What a Nanobody's Loops Meet on an A/B Barrel Protein

The surface covered here is a mixed one. Neighbouring strands offer a row of aromatic side chains, a loop beside them carries acidic residues and a glycine, and a nearby helix adds a glutamine. A binder must therefore satisfy rings, negative charge and a polar amide within a small area. The target is a stress-response A/B barrel domain-containing protein from Gammaproteobacteria, and the sequence shown may be only one domain of it. The binder is a nanobody, a single antibody domain that makes contact mainly through three loops, CDR1, CDR2 and CDR3.

Structures and outcomes alike are computed: a structure prediction model's view of the interface, not a laboratory assay, decides how each mutant fares.

Target sequence: MPQLIKHIDKIAREKQRDVLYVQFDRKVYSSDNYEKWKARTRFIHWLQQNRIAYEKCGCFASENSMESYQGQLYIDIAYDESLAEYQKLSEHLECADGRMKIKGLLFYYVSLEQAMKNKHHDDEGFWERWAENF
Starting nanobody sequence: QVQLVESGGGLVQAGGSLRLSCAASRSLSSKYVTGWYRQAPGKQRELVADILPNEKTNYADSVKGRFTIARDNAKNTAYLQMNSLKPEDTAVYYCNAYHPKQPFDRLWGQGTQVTVSS

Here is the predicted structure of the unmutated complex.
Amino acid sequence: MPQLIKHIDKIAREKQRDVLYVQFDRKVYSSDNYEKWKARTRFIHWLQQNRIAYEKCGCFASENSMESYQGQLYIDIAYDESLAEYQKLSEHLECADGRMKIKGLLFYYVSLEQAMKNKHHDDEGFWERWAENF
Amino acid sequence: QVQLVESGGGLVQAGGSLRLSCAASRSLSSKYVTGWYRQAPGKQRELVADILPNEKTNYADSVKGRFTIARDNAKNTAYLQMNSLKPEDTAVYYCNAYHPKQPFDRLWGQGTQVTVSS
Repeated sequence: MPQLIKHIDKIAREKQRDVLYVQFDRKVYSSDNYEKWKARTRFIHWLQQNRIAYEKCGCFASENSMESYQGQLYIDIAYDESLAEYQKLSEHLECADGRMKIKGLLFYYVSLEQAMKNKHHDDEGFWERWAENF
Repeated sequence: QVQLVESGGGLVQAGGSLRLSCAASRSLSSKYVTGWYRQAPGKQRELVADILPNEKTNYADSVKGRFTIARDNAKNTAYLQMNSLKPEDTAVYYCNAYHPKQPFDRLWGQGTQVTVSS
């Protein structure tokens, strides 16, 4: 099996908290070459300059579809509006009224409660068995 | 787990009015989008109206000028005032709420029937 990019809900279960990620609107970014999307490259640079840890992530896992990686990034900052590091990220990505500042960049979260609905995906061999029946 | 409960549906003659209510079982963040969808038999569910965290409202073209959405955050309740009702407005009306950072995790009510007789 190739190295698998973790779904965002698995990351939430590992972190035992709500988790933040960005996704890219495919109506704006229609090519499959996410490494060439300038907004994504600039955002990664901003994360690096601010010493914010991040990693590739998949969307919330679905048992009804297969999805290839589409450029999403988990951001290793707690979702807590009282924290300065969250406020810095939020001010970078969104206007005060919640509109996105960067065209086609979408700022989302997954709660731990939602992620726990997929806890059975952590069972040894689950994805292998699912793939055999897909 | 937040539940949405609709009320206020019923049978009304064309030209009449109804007011739908959507009560949340507990407080939702002021950052939630709240709205109403409807589905007639054999048709796709469609957006009727929503109200955004910044209080901006959106309406389907078919209901503009006739329907008004409002929200009372103190009561955890949203309202849809429906005036000048037409037989074409007959549908099951569903309340919906979601956080803009979780657009895939929608809260839905069980629906309330609105029937407009000619």

Residues are numbered sequentially along each chain, not by an antibody scheme. On the target, the aromatic row is Phe107, Tyr108 and Tyr109, the loop runs from Glu94 to Met100, and the helix residue is Gln114. The starting design is the first baseline. Each mutant is compared with the current baseline, and takes its place only if it is predicted to bind better.

1. What do two replacements in the binder's CDR3 do together, Lys101Arg, which keeps the positive charge, and Asp105Tyr, which trades a small acid for a large ring? Result: the pair is predicted to weaken binding, and the baseline stays. In the baseline, Lys101 forms a salt bridge with target Glu94 and lies against Phe107, Tyr108 and Tyr109, while Asp105 hydrogen-bonds to Gln114. The mutant's modelled pose is too uncertain to show what replaces these contacts. The bulk of tyrosine may suit the place beside Gln114 poorly, but the pair does not separate the two effects.

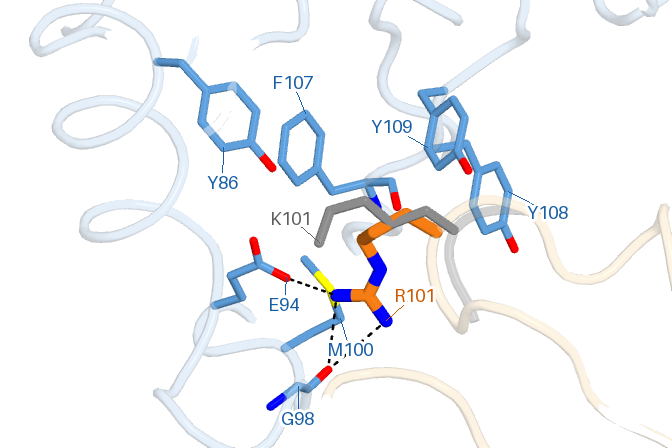
Lys101Arg on the binder, old side chain gray and new one orange, with target residues including Glu94, Phe107, Tyr108 and Tyr109 in blue. Dashes in these pictures mark polar contacts in a single prediction; the text follows the consensus of the predictions, so the two can differ.

2. Suppose Asp105Tyr is instead paired with Pro103Met, two positions earlier in the binder's CDR3. How does this mutant compare? Result: it too is predicted to weaken binding, so the baseline is unchanged. Pro103 rests on target Tyr108 and Asp105 bonds to Gln114 before the change; afterwards neither new side chain has a position that can be trusted. One possible reason is that flexible methionine gives up proline's rigidity, though either replacement could be responsible.

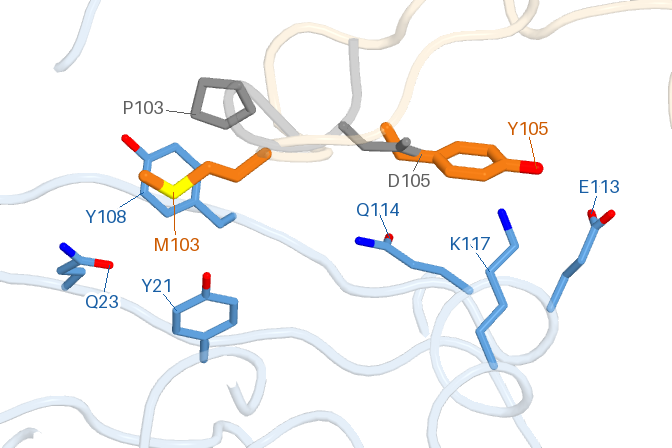
Asp105Tyr and Pro103Met on the binder, with target residues including Tyr108 and Gln114.

3. Can larger or greasier side chains serve in the same loop? This mutant carries Gln102Tyr and Asp105Leu. Result: binding is predicted to weaken strongly, and the baseline holds. Gln102 had hydrogen bonds to target Tyr109 and Gln114 and also packed on Tyr109, while Asp105 had its own bond to Gln114. No reliable pose shows what the new residues do. Leucine cannot hydrogen-bond through its side chain, which may leave Gln114 poorly served; how much each replacement contributes is unknown.

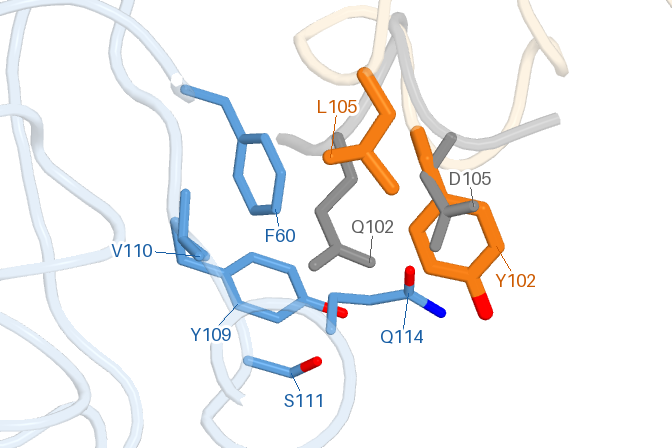
Gln102Tyr and Asp105Leu on the binder, with target residues including Tyr109 and Gln114.

4. What if only one residue changes, Pro103Leu, swapping a ring for a branched chain that is also hydrophobic? Result: this single replacement is predicted to weaken binding strongly, and the baseline remains. Pro103 packs on target Tyr108, and the model places Leu103 nowhere with confidence. Since both residues are hydrophobic, greasiness alone does not seem to be what matters; proline's stiffness may help hold the loop in shape.

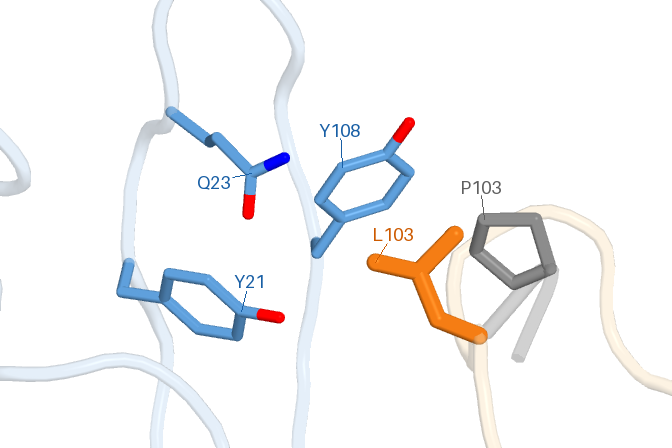
Pro103Leu on the binder, with target residues Tyr21, Gln23 and Tyr108.

5. And Pro103Met on its own, with a longer, unbranched chain at that same CDR3 position? Result: a large predicted weakening again, with no change of baseline. The packing of Pro103 on target Tyr108 gives way to an unsettled pose. Leucine and methionine differ in shape, yet both are more flexible than proline, so the inference about rigidity fits this mutant as well.

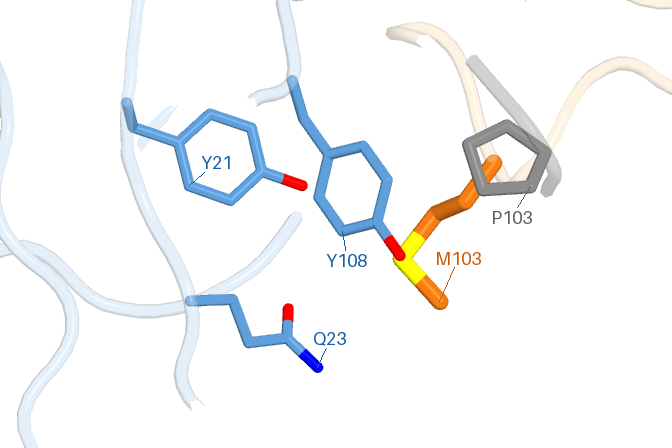
Pro103Met on the binder, with target residues Tyr21, Gln23 and Tyr108.

6. Does another proline of CDR3 behave in the same way? Here the replacement is Pro100Ala. Result: predicted binding is about the same, and the baseline is kept. Pro100 has only a marginal contact with target Tyr108, and Ala100 has no lasting one, so there is little to lose at this position. The hydrogen bond from the binder's Asp105 to Gln114 also disappears, without a clear predicted cost.

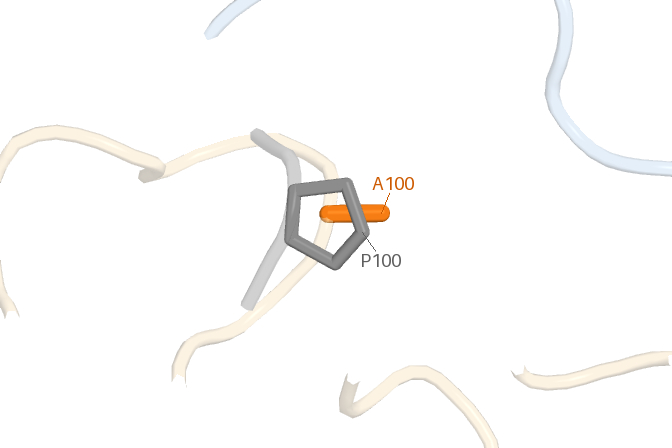
Pro100Ala on the binder, with no target residue close enough to be drawn.

7. How does the loop take Gln102Ile together with Asp105Asn, one replacement removing a polar group and the other removing a charge? Result: the mutant is predicted to weaken binding, and the baseline stands. Gln102's hydrogen bonds to target Tyr109 and Gln114, and that of Asp105 to Gln114, are not replaced by anything the model shows clearly. Isoleucine has no polar side-chain group to offer, a plausible reason for the loss, although the share due to Asp105Asn cannot be told.

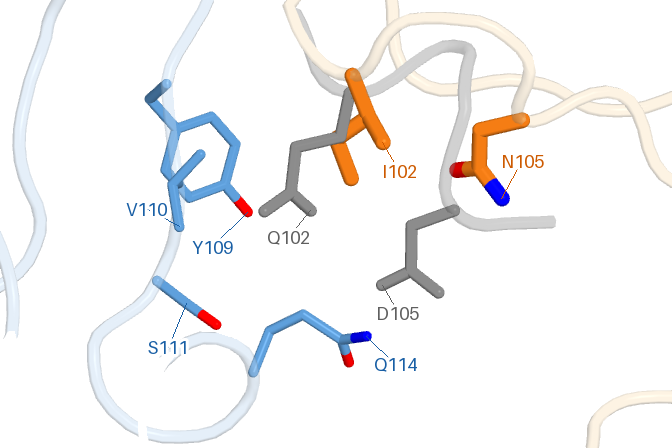
Gln102Ile and Asp105Asn on the binder, with target residues including Tyr109 and Gln114.

8. What does a larger aromatic side chain do one step along, in Phe104Trp? Result: this replacement is predicted to strengthen binding, and the mutant becomes the new baseline. Phe104 had no steady contact with the target, whereas Trp104 packs on Tyr108. The wider ring system probably reaches a neighbour that phenylalanine did not. Gln102's earlier hydrogen bond to Tyr109 is lost, and in the new baseline Gln102 bonds to that residue's backbone instead.

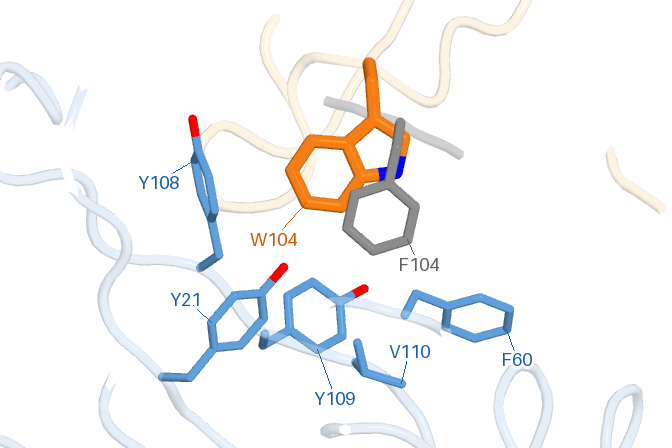
Phe104Trp on the binder, with target residues including Tyr108 and Tyr109.

9. Moving to CDR2, can a small polar residue be exchanged for a large aromatic one, Asn54Trp? Result: the model sees no clear change in predicted binding, so the baseline carries on. Asn54 touches target Asp97, while Trp54 spreads over Ala96, Asp97 and Gly98. The extra contact comes with no predicted gain, and the contacts do not explain why.

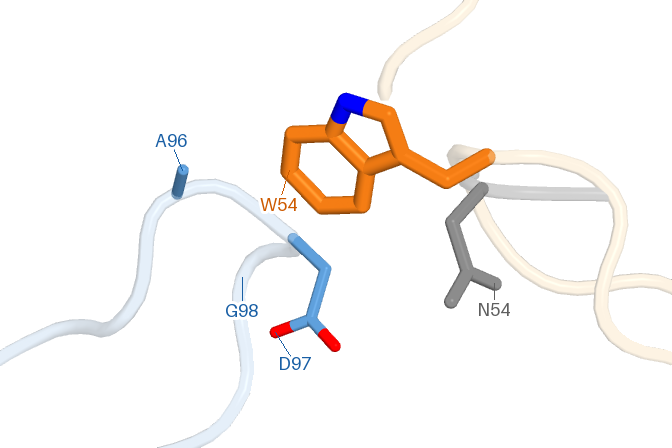
Asn54Trp on the binder, with target residues Ala96, Asp97 and Gly98.

10. What follows when CDR3 takes Gln102Trp and Trp104Leu at once, adding an aromatic at one position and removing it from another? Result: binding is predicted to weaken strongly, and the baseline is retained. Gln102 had packed on target Tyr109 and bonded to its backbone and to Gln114; Trp104 had packed on Tyr108. The new arrangement cannot be read with confidence. Losing the amide at 102 and the aromatic ring at 104 could both hurt, and this mutant does not divide the blame.

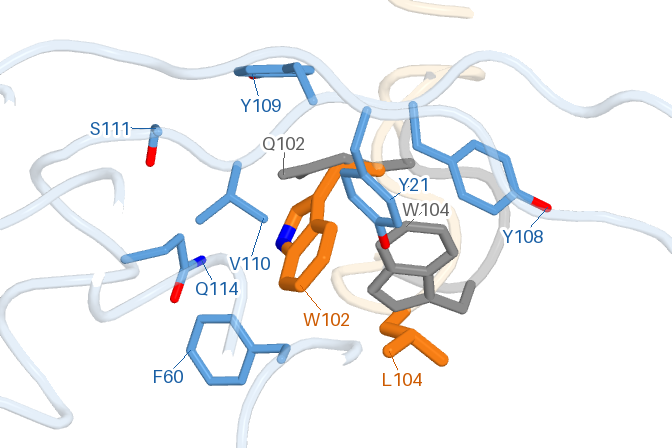
Gln102Trp and Trp104Leu on the binder, with target residues including Tyr108, Tyr109 and Gln114.

11. Is CDR2 sensitive to a more modest change, Asn54Thr? Result: predicted binding is essentially level, and the baseline does not move. Both Asn54 and Thr54 pack on target Asp97, which fits the swap of one small polar residue for another. Lys31 in CDR1 no longer packs on Glu81, apparently at little cost.

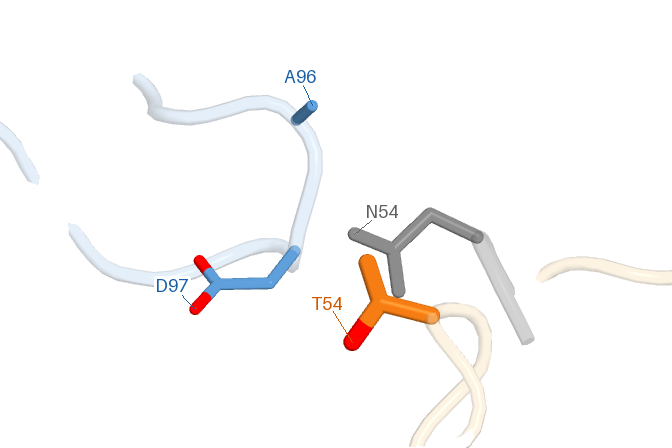
Asn54Thr on the binder, with target residues Ala96 and Asp97.

12. What if Asn54Trp returns, now accompanied by Gln102Asn in CDR3? Result: the pair is predicted to strengthen binding and becomes the new baseline. Trp54 packs on target Asp97, Gly98 and Arg99. Asn102 keeps its packing on Tyr109 and its hydrogen bond to Gln114, but gives up the bond to Tyr109's backbone. Lys31 loses its packing on Glu81, and His99 loses its contacts with Tyr79 and Tyr109. Because Asn54Trp alone made no clear difference, the gain seems to need Gln102Asn, either by itself or in combination; Gln102Asn was not tried alone. The shorter side chain still carries an amide, which may be what Gln114 requires.

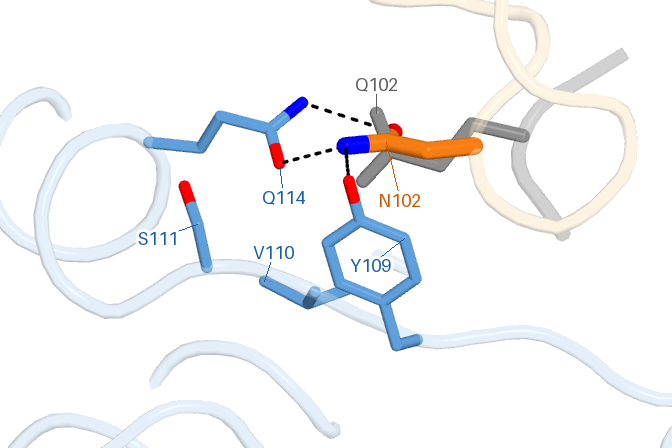
Gln102Asn on the binder, with target residues including Tyr109 and Gln114.

13. How does the baseline respond to Pro100Leu and Lys101Arg, adjacent replacements in CDR3? Result: together they are predicted to strengthen binding, and this mutant is the new baseline. Pro100 hardly met the target, while Leu100 packs on Gly98. Arg101 keeps the salt bridge with Glu94 and adds side-chain hydrogen bonds to the backbones of Gly98 and Phe107, though it no longer packs on Tyr108. Lys31 now also forms a salt bridge with Glu94, while Trp54 loses its contact with Gly98. Arginine can make more hydrogen bonds than lysine, a likely help here, but the two replacements are not separated.

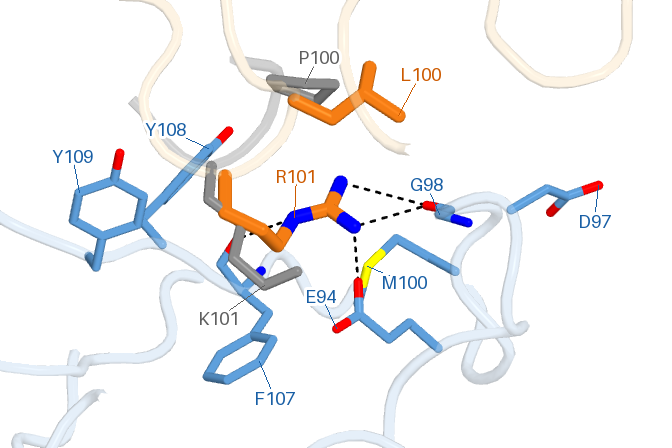
Lys101Arg and Pro100Leu on the binder, with target residues including Glu94, Gly98, Phe107 and Tyr109.

14. Would Leu100Tyr and Asn102Ile suit the same loop? Result: the mutant is predicted to weaken binding strongly, leaving the baseline in place. Leu100 had packed on target Gly98, and Asn102 had packed on Tyr109 and bonded to Gln114. The model gives no dependable pose for either newcomer. Isoleucine cannot replace the amide's hydrogen bond, which may account for part of the loss; the effect of Tyr100 is not isolated.

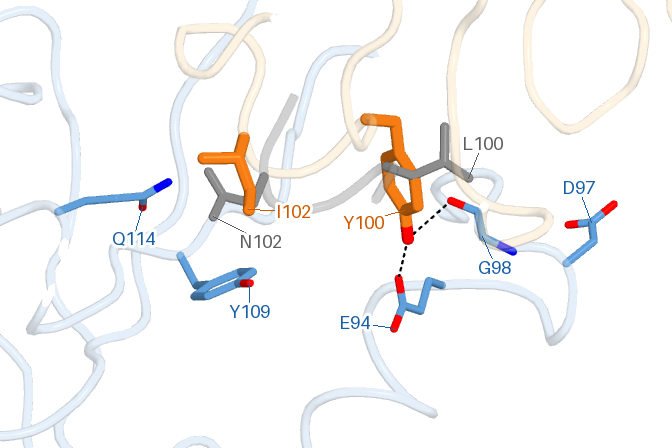
Leu100Tyr and Asn102Ile on the binder, with target residues including Gly98, Tyr109 and Gln114.

15. Can methionine stand in at two positions at once, as Leu100Met and Pro103Met? Result: binding is predicted to weaken, and the baseline survives. Met100 only grazes target Gly98 and Tyr108, where Leu100 had packed on Gly98, and Met103 has no lasting contact in place of Pro103's packing on Tyr108. Pro103Met was costly by itself in the starting design, so it may well contribute here, but Leu100Met is untested alone.

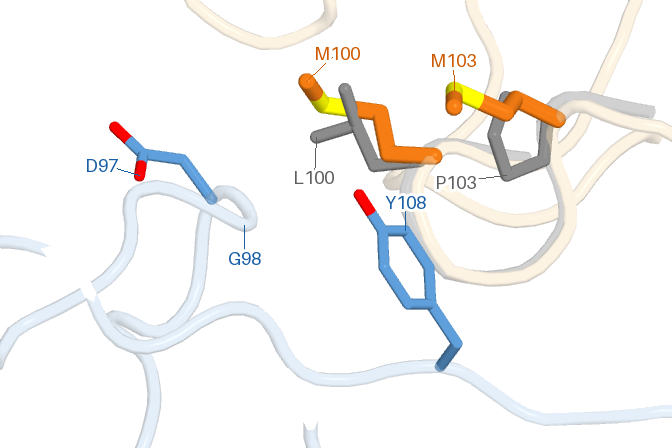
Leu100Met and Pro103Met on the binder, with target residues Asp97, Gly98 and Tyr108.

16. What happens when CDR2 takes an acid, Trp54Asp, while CDR3 returns to lysine through Arg101Lys? Result: this pair is predicted to weaken binding strongly, and the baseline is not replaced. Trp54 had packed on target Asp97 and Arg99. Asp54 gains a salt bridge with Arg99 but sits close to Asp97, whose like charge probably repels it. Lys101 keeps the salt bridge with Glu94 but loses Arg101's side-chain bonds to the backbones of Gly98 and Phe107. Lys31 stops packing on Glu94, and His99 gains a hydrogen bond to Tyr79. The two replacements cannot be weighed separately.

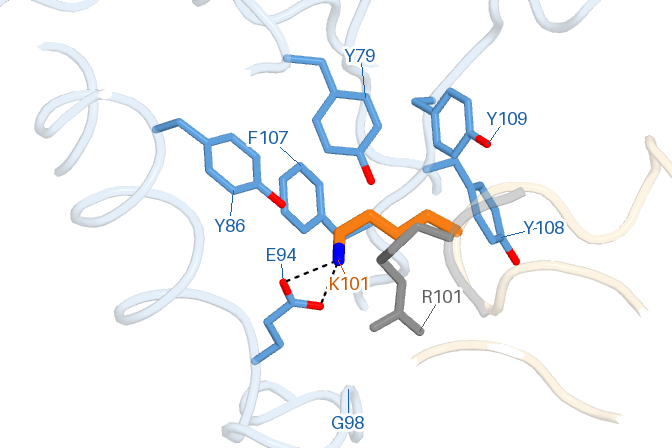
Arg101Lys on the binder, with target residues including Glu94, Gly98, Phe107 and Tyr109.

The overall best is the mutant that brought in Pro100Leu and Lys101Arg, built on Phe104Trp, Asn54Trp and Gln102Asn. It is predicted to bind far better than the starting design, with a confident modelled interface.

Final nanobody sequence: QVQLVESGGGLVQAGGSLRLSCAASRSLSSKYVTGWYRQAPGKQRELVADILPWEKTNYADSVKGRFTIARDNAKNTAYLQMNSLKPEDTAVYYCNAYHLRNPWDRLWGQGTQVTVSS

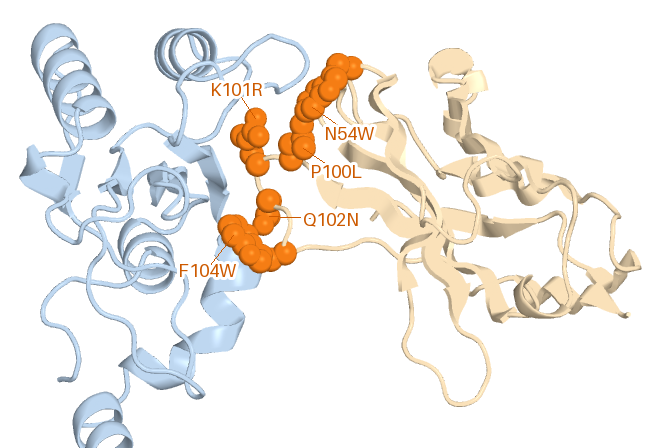
The whole final complex, target in pale blue and binder in pale orange, with the side chains that differ from the start as orange spheres.

What does this target want from a binder? The predictions favor a CDR3 that carries most of the interface, with each position doing a distinct job. At 101, a positive side chain answers Glu94. Arginine adds bonds to the backbones of Gly98 and Phe107, but it appears in both a stronger and a weaker pair, so its own value remains uncertain. Lys31 in CDR1 offers a second positive charge to the same acidic loop.

At 102, the predictions favor a side chain with an amide, to meet Gln114 beside Tyr109. Asparagine belongs to a gain, while tyrosine, isoleucine and tryptophan appear only in weaker mutants, always with a partner. Position 103 gives the clearest warning: keep proline against Tyr108, since leucine and methionine are each predicted to be costly alone. At 104, tryptophan is favored over phenylalanine, a result from a single replacement.

Aspartate at 105, next to Gln114, is best left alone, though its replacements were tried only in pairs. Position 100 is more forgiving: alanine changes little, leucine is part of a gain, and tyrosine and methionine occur in weaker pairs. In CDR2, position 54 accepts asparagine, threonine or tryptophan, but an acid facing Asp97 is a doubtful choice. Overall, the predictions favor positive charge toward Glu94, an amide toward Gln114, and a rigid proline and a broad aromatic ring on Tyr108.